Scientist: The target is a TOBE domain-containing protein from an unclassified Nocardioides.

Target sequence: RATGLLVTHDQSEALSLSDQVAVLRDGRLIQAGSPADVYLTPHDPELARFVGGATSLRGLAGSGRSATCALGPVTMTHPASADEVILVIRPDQVVLDPGGVEARVDEVSFYGHDAAIRLSVAGAALVARVAGPTAPAAGDHVRIGVRGAVHAYPAPVRD

Starting nanobody, numbered sequentially along the chain: EVQLQESGGGLVQAGGSLRLSCAASGSIEGPQMMGWYRQAPGKQREVVAVISLTGNTNYVDSVKGRFTISRDNAKNTVYLQMNSLKPEDTAVYYCNVQLGLAVSSNEWGKGTLVTVSS

A model of the two together, with the target as the first chain:
């Protein structure tokens, strides 16, 4: 059995081909671990965006694992250590939700069993990854929410 | 640009109640989270309560059960009902709106003073 280190700018290649991955930023090691660990438990929000295309939002942590953000209620993976948090939401956690916030579908990239949809939400871009048969069409207006537990990081103090 | 106007502050005895209002005017688009923050003399500004566009709310522990945040989306106005007030609640209360999805995109009101006497 051999252990190798793969260094690549293609995160999908790193996640699919390796027993272990290491992510570098400016020549410094940011996180090393299994593909699942890096994708599902990134050490910081910038890494989450880089590896999984995640969107960062500020929120207020509530009791237990609950939090509130601009997209509505979310569940965090763990109780927060701070009142204000940065919530990191992966595209696969953005879902169509009749009770959610309005978004316009700008683009749909269909891959078969799944699709990536690019959304405009108040002028900001957001990507959702949905099952292919449920994908909306470009130009549609939809409502979106968040599903599953999201990672939260302490937010900087507001000035 | 969004402009925020708070009202409803004042002097109240401990155990009393006040209702703060914050009307937002100007260009408001998309999902916004509105909230109340407060700053006591010599302290950093701290979050009190937030409410999403769809009505989801959260509160810091020190005010749970005593304060209620609500909003009227037709008026773009957020309210803070403050009951069972304590001297520790004395502060300038600021309205805040977080626009869109950007972490740093927000606007502040000028604040309204709440003084709770013992």
């Amino acid at each position: 059995r051999a252990t190798g280190l793969l260094v690549t700018h293609d995160q999908s290649e790193a996640l699919s081909l390796s027993d272990q991955v290491a992510v570098l930023r400016d020549g410094r090691l940011i996180q090393a671990g299994s593909p699942a660990d890096v994708y599902l438990t990134p050490h910081d929000p910038e890494l989450a965006r880089f590896v999984g295309g995640a969107t960062s939002l500020r929120g207020l942590a509530g009791s237990g694992r609950s939090a509130t953000c601009a997209l509505g209620p979310v569940t965090m993976t763990h109780p927060a250590s701070a009142d204000e948090v940065i919530l990191v939401i992966r595209p696969d956690q953005v879902v169509l939700d009749p009770g959610g916030v309005e978004a316009r579908v700008d683009e749909v990239s269909f891959y078969g069993h799944d699709a990536a949809i690019r959304l405009s939400v108040a002028g900001a871009a957001l990507v959702a990854r949905v099952a292919g048969p449920t994908a909306p069409a470009a130009g549609d207006h939809v409502r979106i929410g968040v599903r599953g537990a999201v990672h939260a990081y302490p937010a900087p103090v507001r000035d | 640009e969004v402009q925020l106007q708070e009202s409803g502050g004042g002097l109240v005895q401990a155990g009393g109640s006040l209702r703060l209002s914050c009307a937002a005017s100007g260009s408001i688009e998309g999902p916004q989270m509105m909230g109340w923050y407060r700053q006591a003399p010599g302290k950093q500004r701290e979050v009190v309560a937030v409410i999403s566009l769809t009505g989801n709310t959260n509160y810091v522990d020190s005010v749970k059960g005593r304060f209620t945040i609500s909003r009227d989306n037709a008026k773009n106005t957020v309210y803070l009902q403050m009951n069972s007030l304590k001297p520790e609640d004395t502060a300038v209360y600021y309205c805040n709106v977080q626009l869109g999805l950007a972490v740093s995109s927000n606007e502040w009101g000028k604040g309204t003073l709440v003084t709770v006497s013992s």

Colleague: Nothing here is measured; all structures and effects on binding are model predictions.

Scientist: What does V50A/T57K do to the nanobody?

Colleague: It is expected to help, and becomes the parent. In CDR2, A50 still rests against target L60 but gives up valine's contact with target T68, which position 57 only grazes with either side chain. These contacts don't explain the gain.

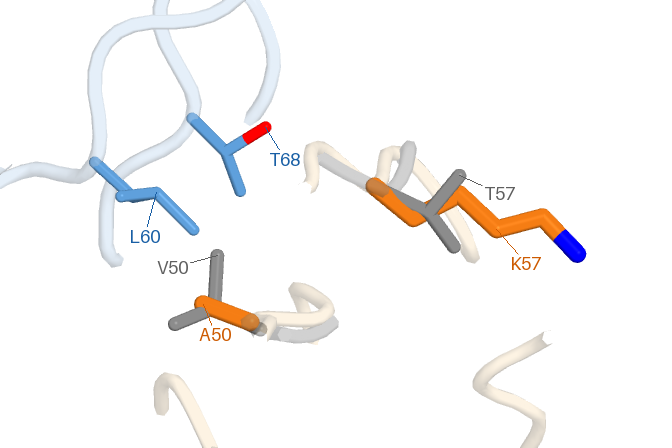
V50A/T57K near target L60 and T68, with old side chains gray, new ones orange and target residues blue. In every panel, a dashed line is a polar contact in that particular model; the description keeps to bonds found in a majority of the models.

Scientist: And M33L/N58G/Y59G?

Colleague: This variant is expected to hurt. L33 in CDR1 trades target G59 for A70, while G58 loses asparagine's hydrogen bond to target T68 and its packing along L60, A61 and G62. Two glycines may also loosen CDR2.

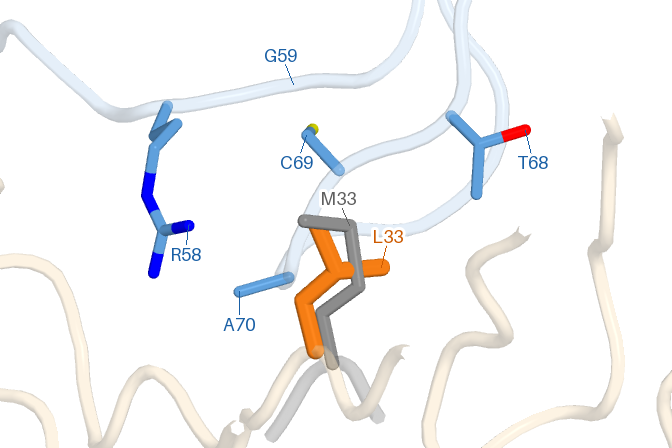
M33L beside target G59, T68, C69 and A70.

Scientist: How does N56R/K57I fare?

Colleague: It is expected to hurt badly, and no reliable complex emerges. The parent's N56 hydrogen-bonds to target T68 and lies against G72 and P73, where arginine may be too long. The effect of I57 can't be separated out.

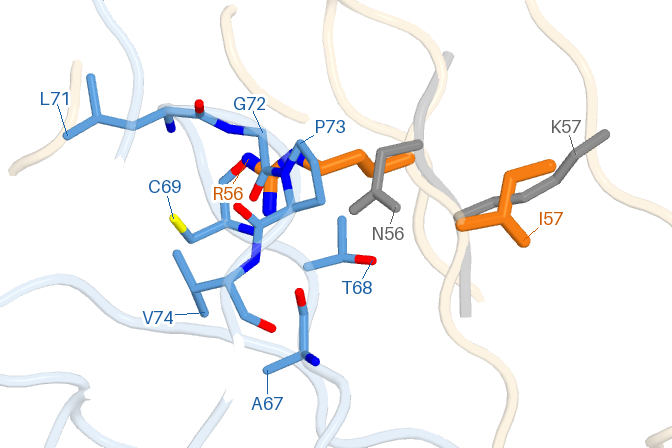
N56R/K57I overlaid on the parent's pose, near target T68, G72 and P73.

Scientist: What about I51F/N96L/V103R?

Colleague: Expect it to hurt greatly; the model cannot place the nanobody with confidence. In CDR3, leucine can't reproduce N96's hydrogen bond to target R158, and arginine brings charge where V103 meets target L57 and I86. Position 51 had little contact to lose.

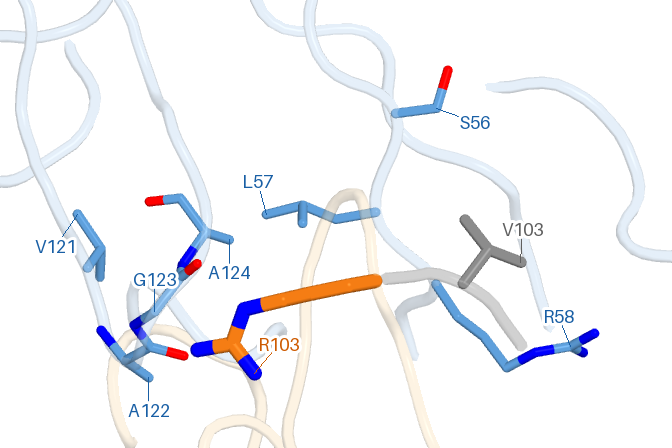
V103R overlaid on the parent's pose, near target S56, L57 and R58.

Scientist: What happens with M33L/K57T/V103I?

Colleague: Little change is expected, so the parent stays. L33 keeps target T68 and C69, T57 remains marginal, and I103 covers target S56, L57 and I86 as valine did. Similar hydrophobic side chains seem tolerated at 33 and 103.

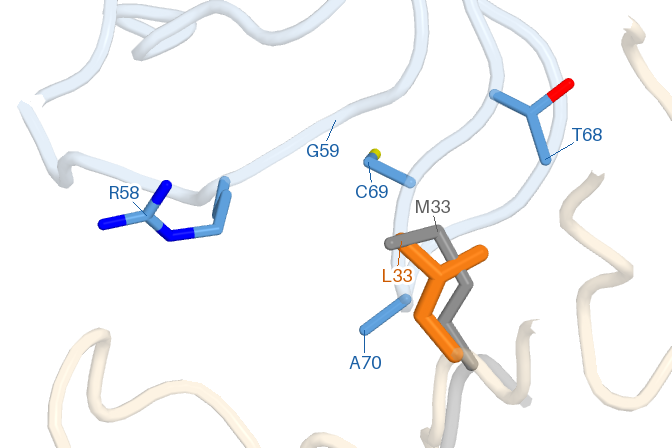
M33L near target G59, T68 and C69.

Scientist: Next, N56A/G100D/L101V?

Colleague: That is expected to hurt. A56 cannot hydrogen-bond to target T68, and D100 only brushes target A122. The nanobody's L101 sat among target L57, L71, A124 and L126; valine reaches just L57 and V121, probably underfilling this hydrophobic pocket.

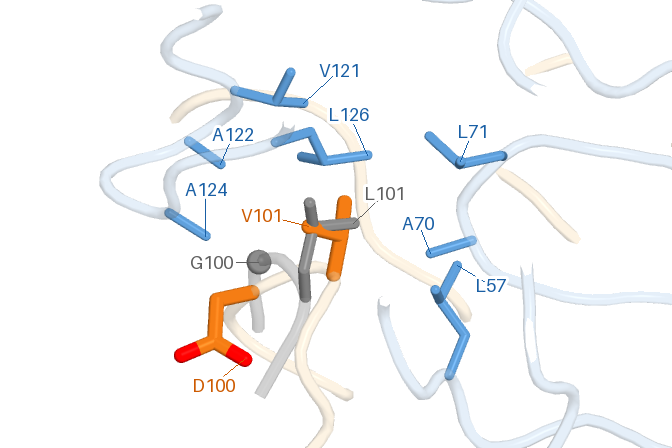
L101V/G100D near target L57, L71, V121, A122 and L126.

Scientist: And P31S/M33K/L101W?

Colleague: The combination is expected to hurt severely, with no dependable pose. P31 lay against target A70, V101, V121 and A122, and M33 against G59, T68 and C69. Polar replacements may suit those surfaces poorly, and tryptophan may overfill the pocket around the nanobody's L101.

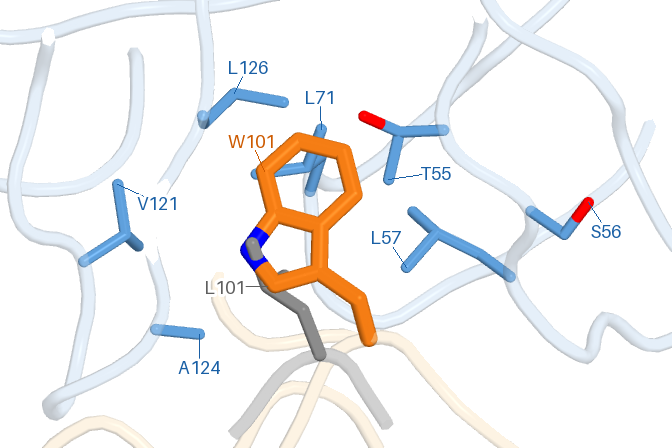
L101W overlaid on the parent's pose, among target L57, L71, V121 and L126.

Scientist: What comes of P31I/S52T/N58W?

Colleague: No real difference is expected, and it isn't kept. I31 loses proline's packing, T52 stays peripheral, and the nanobody's M33 and A50 lose contacts. W58 gives up the bond to target T68 but bonds to A61's backbone and reaches D83, which may compensate.

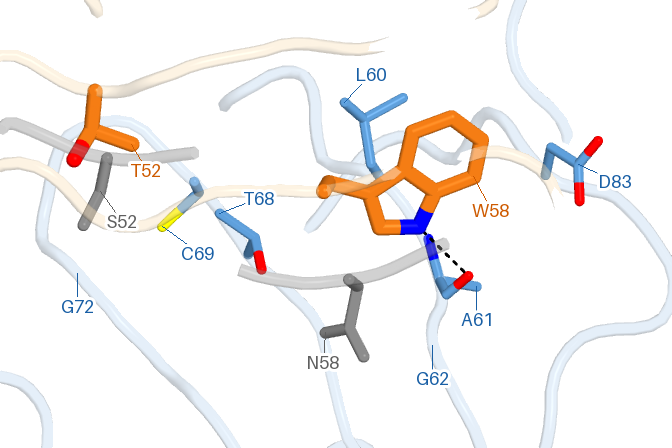
N58W/S52T near target L60, A61, T68 and D83.

Scientist: How about S52R/N96K/V103A?

Colleague: It is expected to hurt a great deal, and the docking becomes uncertain. Lysine replaces a hydrogen-bond partner of target R158 with a like charge, alanine offers less to target L57 and I86, and R52 may crowd target T68 and C69. Any of these could be responsible.

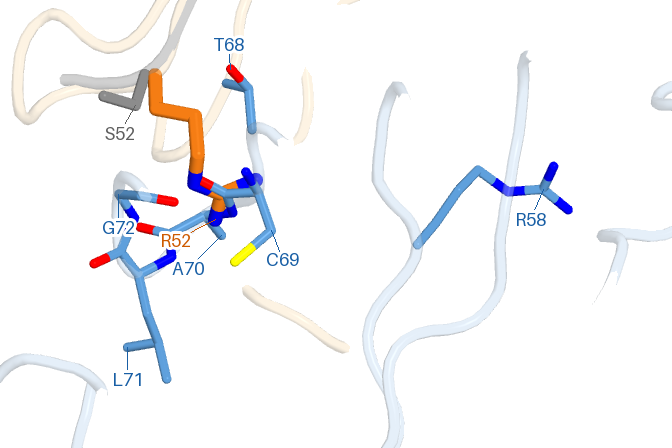
S52R overlaid on the parent's pose, near target T68, C69 and G72.

Scientist: And A50N/T54Q?

Colleague: These mutations are expected to hurt heavily, leaving no trustworthy pose. Asparagine puts a polar amide where A50 touched hydrophobic target L60, a plausible cost. T54 only skimmed the target around G100 and V101, so glutamine's part is unclear.

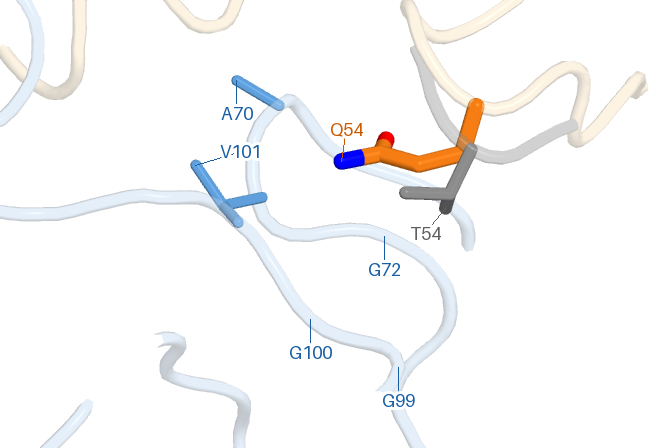
T54Q near target G72, G99, G100 and V101.

Scientist: What does G30N/N96L/L101F give?

Colleague: A variant expected to hurt sharply, without a convincing complex. L96 cannot hydrogen-bond to target R158, and a rigid ring at 101 may fit less well than leucine between target L57 and L71. G30 hardly touched the target.

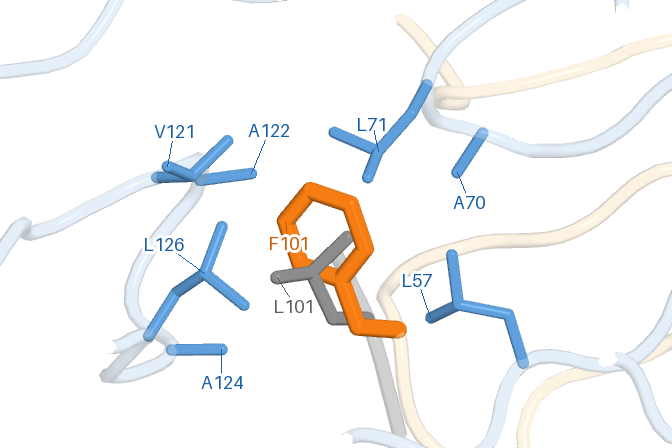
L101F near target L57, L71, A124 and L126.

Scientist: And G30N/V103L/N106E?

Colleague: This set is expected to help and becomes the parent. E106 turns a hydrogen bond with target R158 into a salt bridge, although the nanobody's N96 loses its own bond there. L103 keeps target L57 and I86 and adds R58, while N30 makes no lasting contact. The charge pairing and larger hydrophobe are plausible reasons, though neither is isolated.

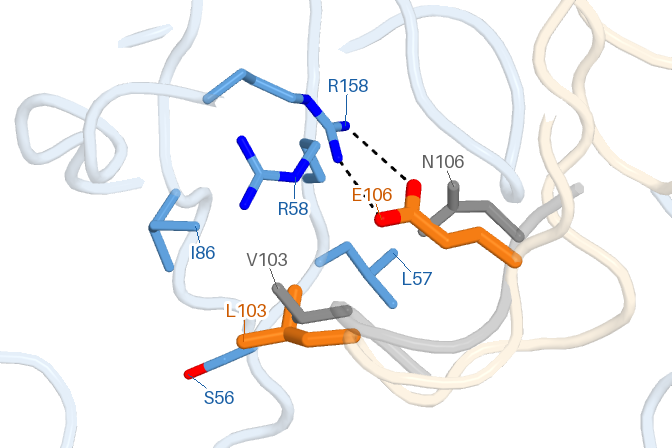
V103L/N106E with target L57, R58, I86 and R158.

Scientist: What about S52N/T54L/N58D?

Colleague: It is expected to help, so all three carry forward. N52 now packs against target T68 and bonds to C69's backbone, and L54 settles onto target G100 and V101. D58 bonds to both the side chain and backbone of target T68. Together these seem to outweigh the nanobody's N56 letting go of that threonine.

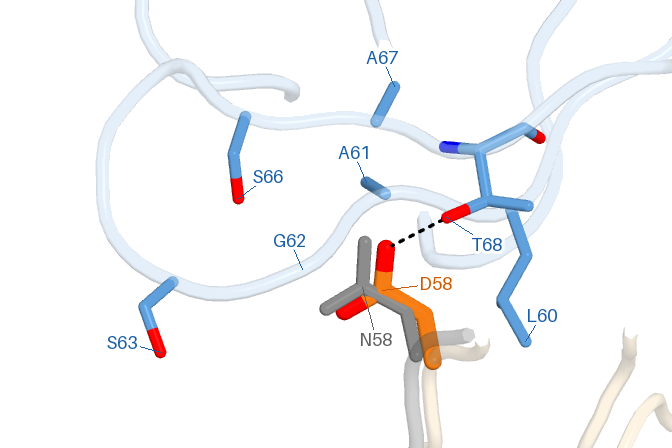
N58D beside target L60, G62 and T68.

Scientist: How does D58S/Y59I/L101A compare?

Colleague: Against the new parent, it is expected to hurt. S58 still hydrogen-bonds to target T68 and adds L60's backbone, but loses T68's backbone and some packing. I59 is marginal. A101 merely grazes the pocket leucine filled between target L57, L71, V121 and A124, probably a substantial loss.

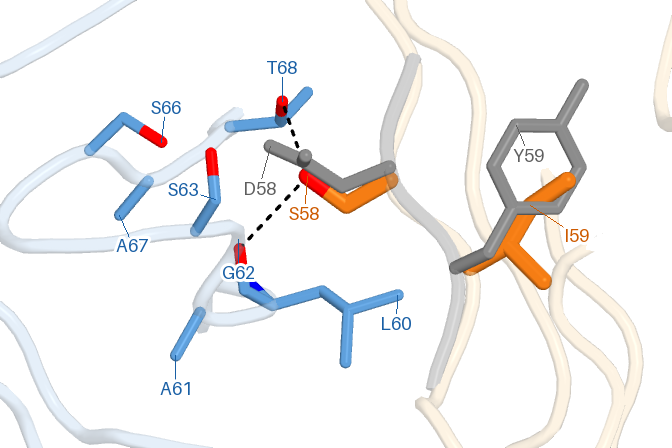
D58S/Y59I near target L60, A61, G62 and T68.

Scientist: And L54P/L101E/L103Q?

Colleague: Expect that to hurt considerably. E101 scarcely touches the target, consistent with the cost of burying charge among hydrophobic side chains. Q103 keeps target I86 and gains P156 but loses S56, L57 and R58, and P54 loses target G100. A new backbone bond from the nanobody's A102 to target S56 apparently can't compensate.

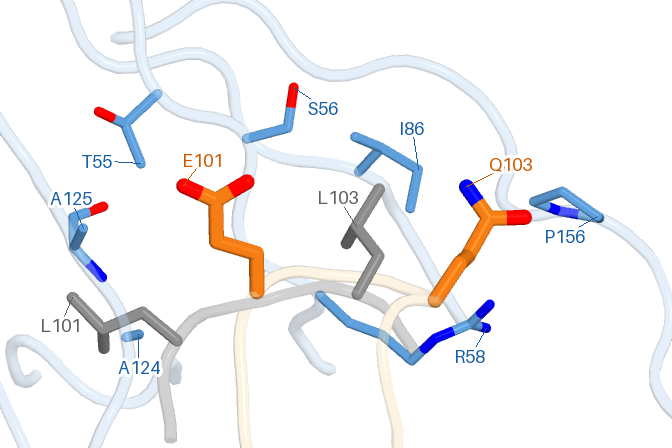
L101E/L103Q near target S56, I86, A124 and P156.

Scientist: What does L54F/G100Q do?

Colleague: The pair is expected to hurt. F54 holds target V101 but not G100, and the nanobody's Q100 only brushes target A124. Its M33 and N52 also stop packing against target T68, and its E46 nears the like-charged target D83, suggesting a less favorable seating.

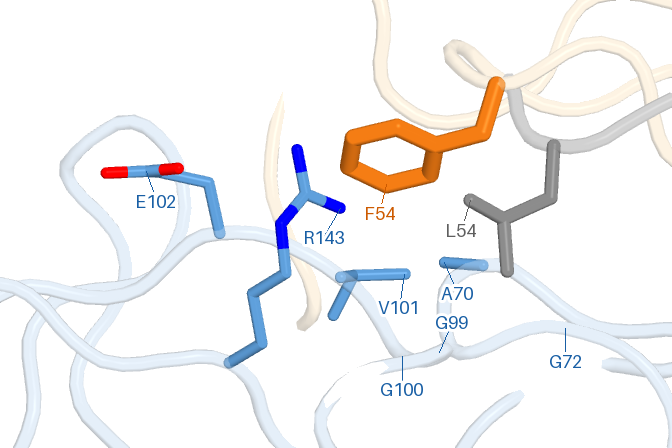
L54F near target G100 and V101.

Scientist: And N56S/D58L?

Colleague: It is expected to hurt markedly. L58 touches more of the target, from L60 to T68, but cannot make aspartate's hydrogen bonds. S56 picks up a bond to target T68 while leaving P73, and framework Y37 loses its bond to target R158. Extra packing seems a poor substitute for the polar anchoring.

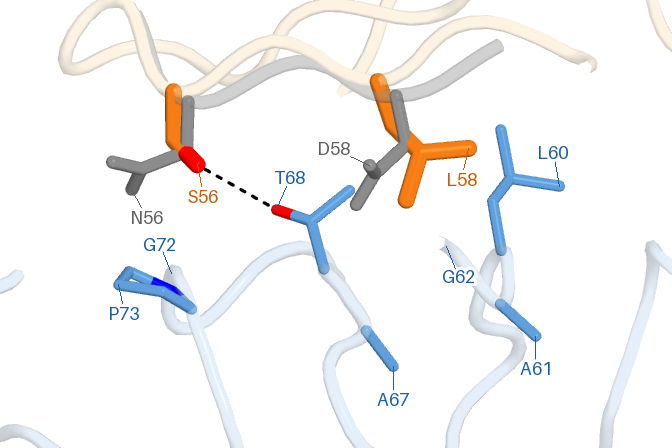
D58L/N56S near target L60, G62, T68 and P73.

Scientist: What about M33G/Q98R/L101I?

Colleague: That is expected to hurt a lot, and no pose is credible. Glycine removes the methionine lying on target T68, C69 and A70, R98 may repel target R58, and isoleucine branches differently from leucine in the pocket. Their shares can't be told apart.

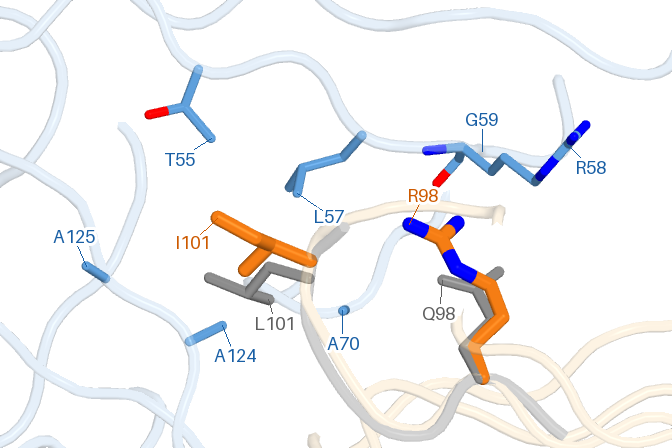
L101I/Q98R overlaid on the parent's pose, near target L57, R58 and A124.

Scientist: Which design comes out best overall?

Colleague: The one carrying G30N/V50A/S52N/T54L/T57K/N58D/V103L/N106E. It is predicted to bind far better than the starting nanobody, with a confidently modelled interface.

Its sequence: EVQLQESGGGLVQAGGSLRLSCAASGSIENPQMMGWYRQAPGKQREVVAAINLLGNKDYVDSVKGRFTISRDNAKNTVYLQMNSLKPEDTAVYYCNVQLGLALSSEEWGKGTLVTVSS

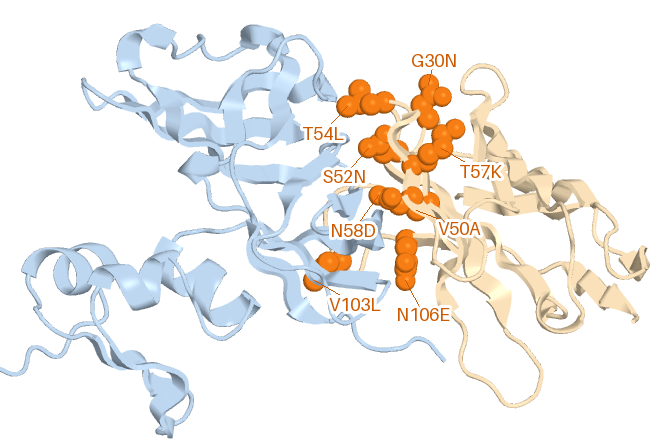
The final complex, with the target pale blue, the nanobody pale orange and side chains that differ from the start as orange spheres.

Scientist: So what does this target want from a binder?

Colleague: The predictions favor aliphatic side chains in CDR3: leucine at 101 against target L57, L71, V121 and A124, and leucine at 103 against L57 and I86. Every variant replacing L101 is expected to hurt, though each carries other mutations.

Around target T68 and C69, they favor hydrogen-bonding N52 and D58, with a hydrophobe such as M33 alongside. Small A50 suits target L60, and L54 covers target G100 and V101. Target R158 pairs with acidic E106, supported by framework Y37, R45 and W108.

Because the mutations come in groups, the cautions are inferences: avoid charge at 101 or 103, shrinking or enlarging L101, arginine at 52 or 56, glycine or leucine at 58, and added positive charge facing the target's arginines.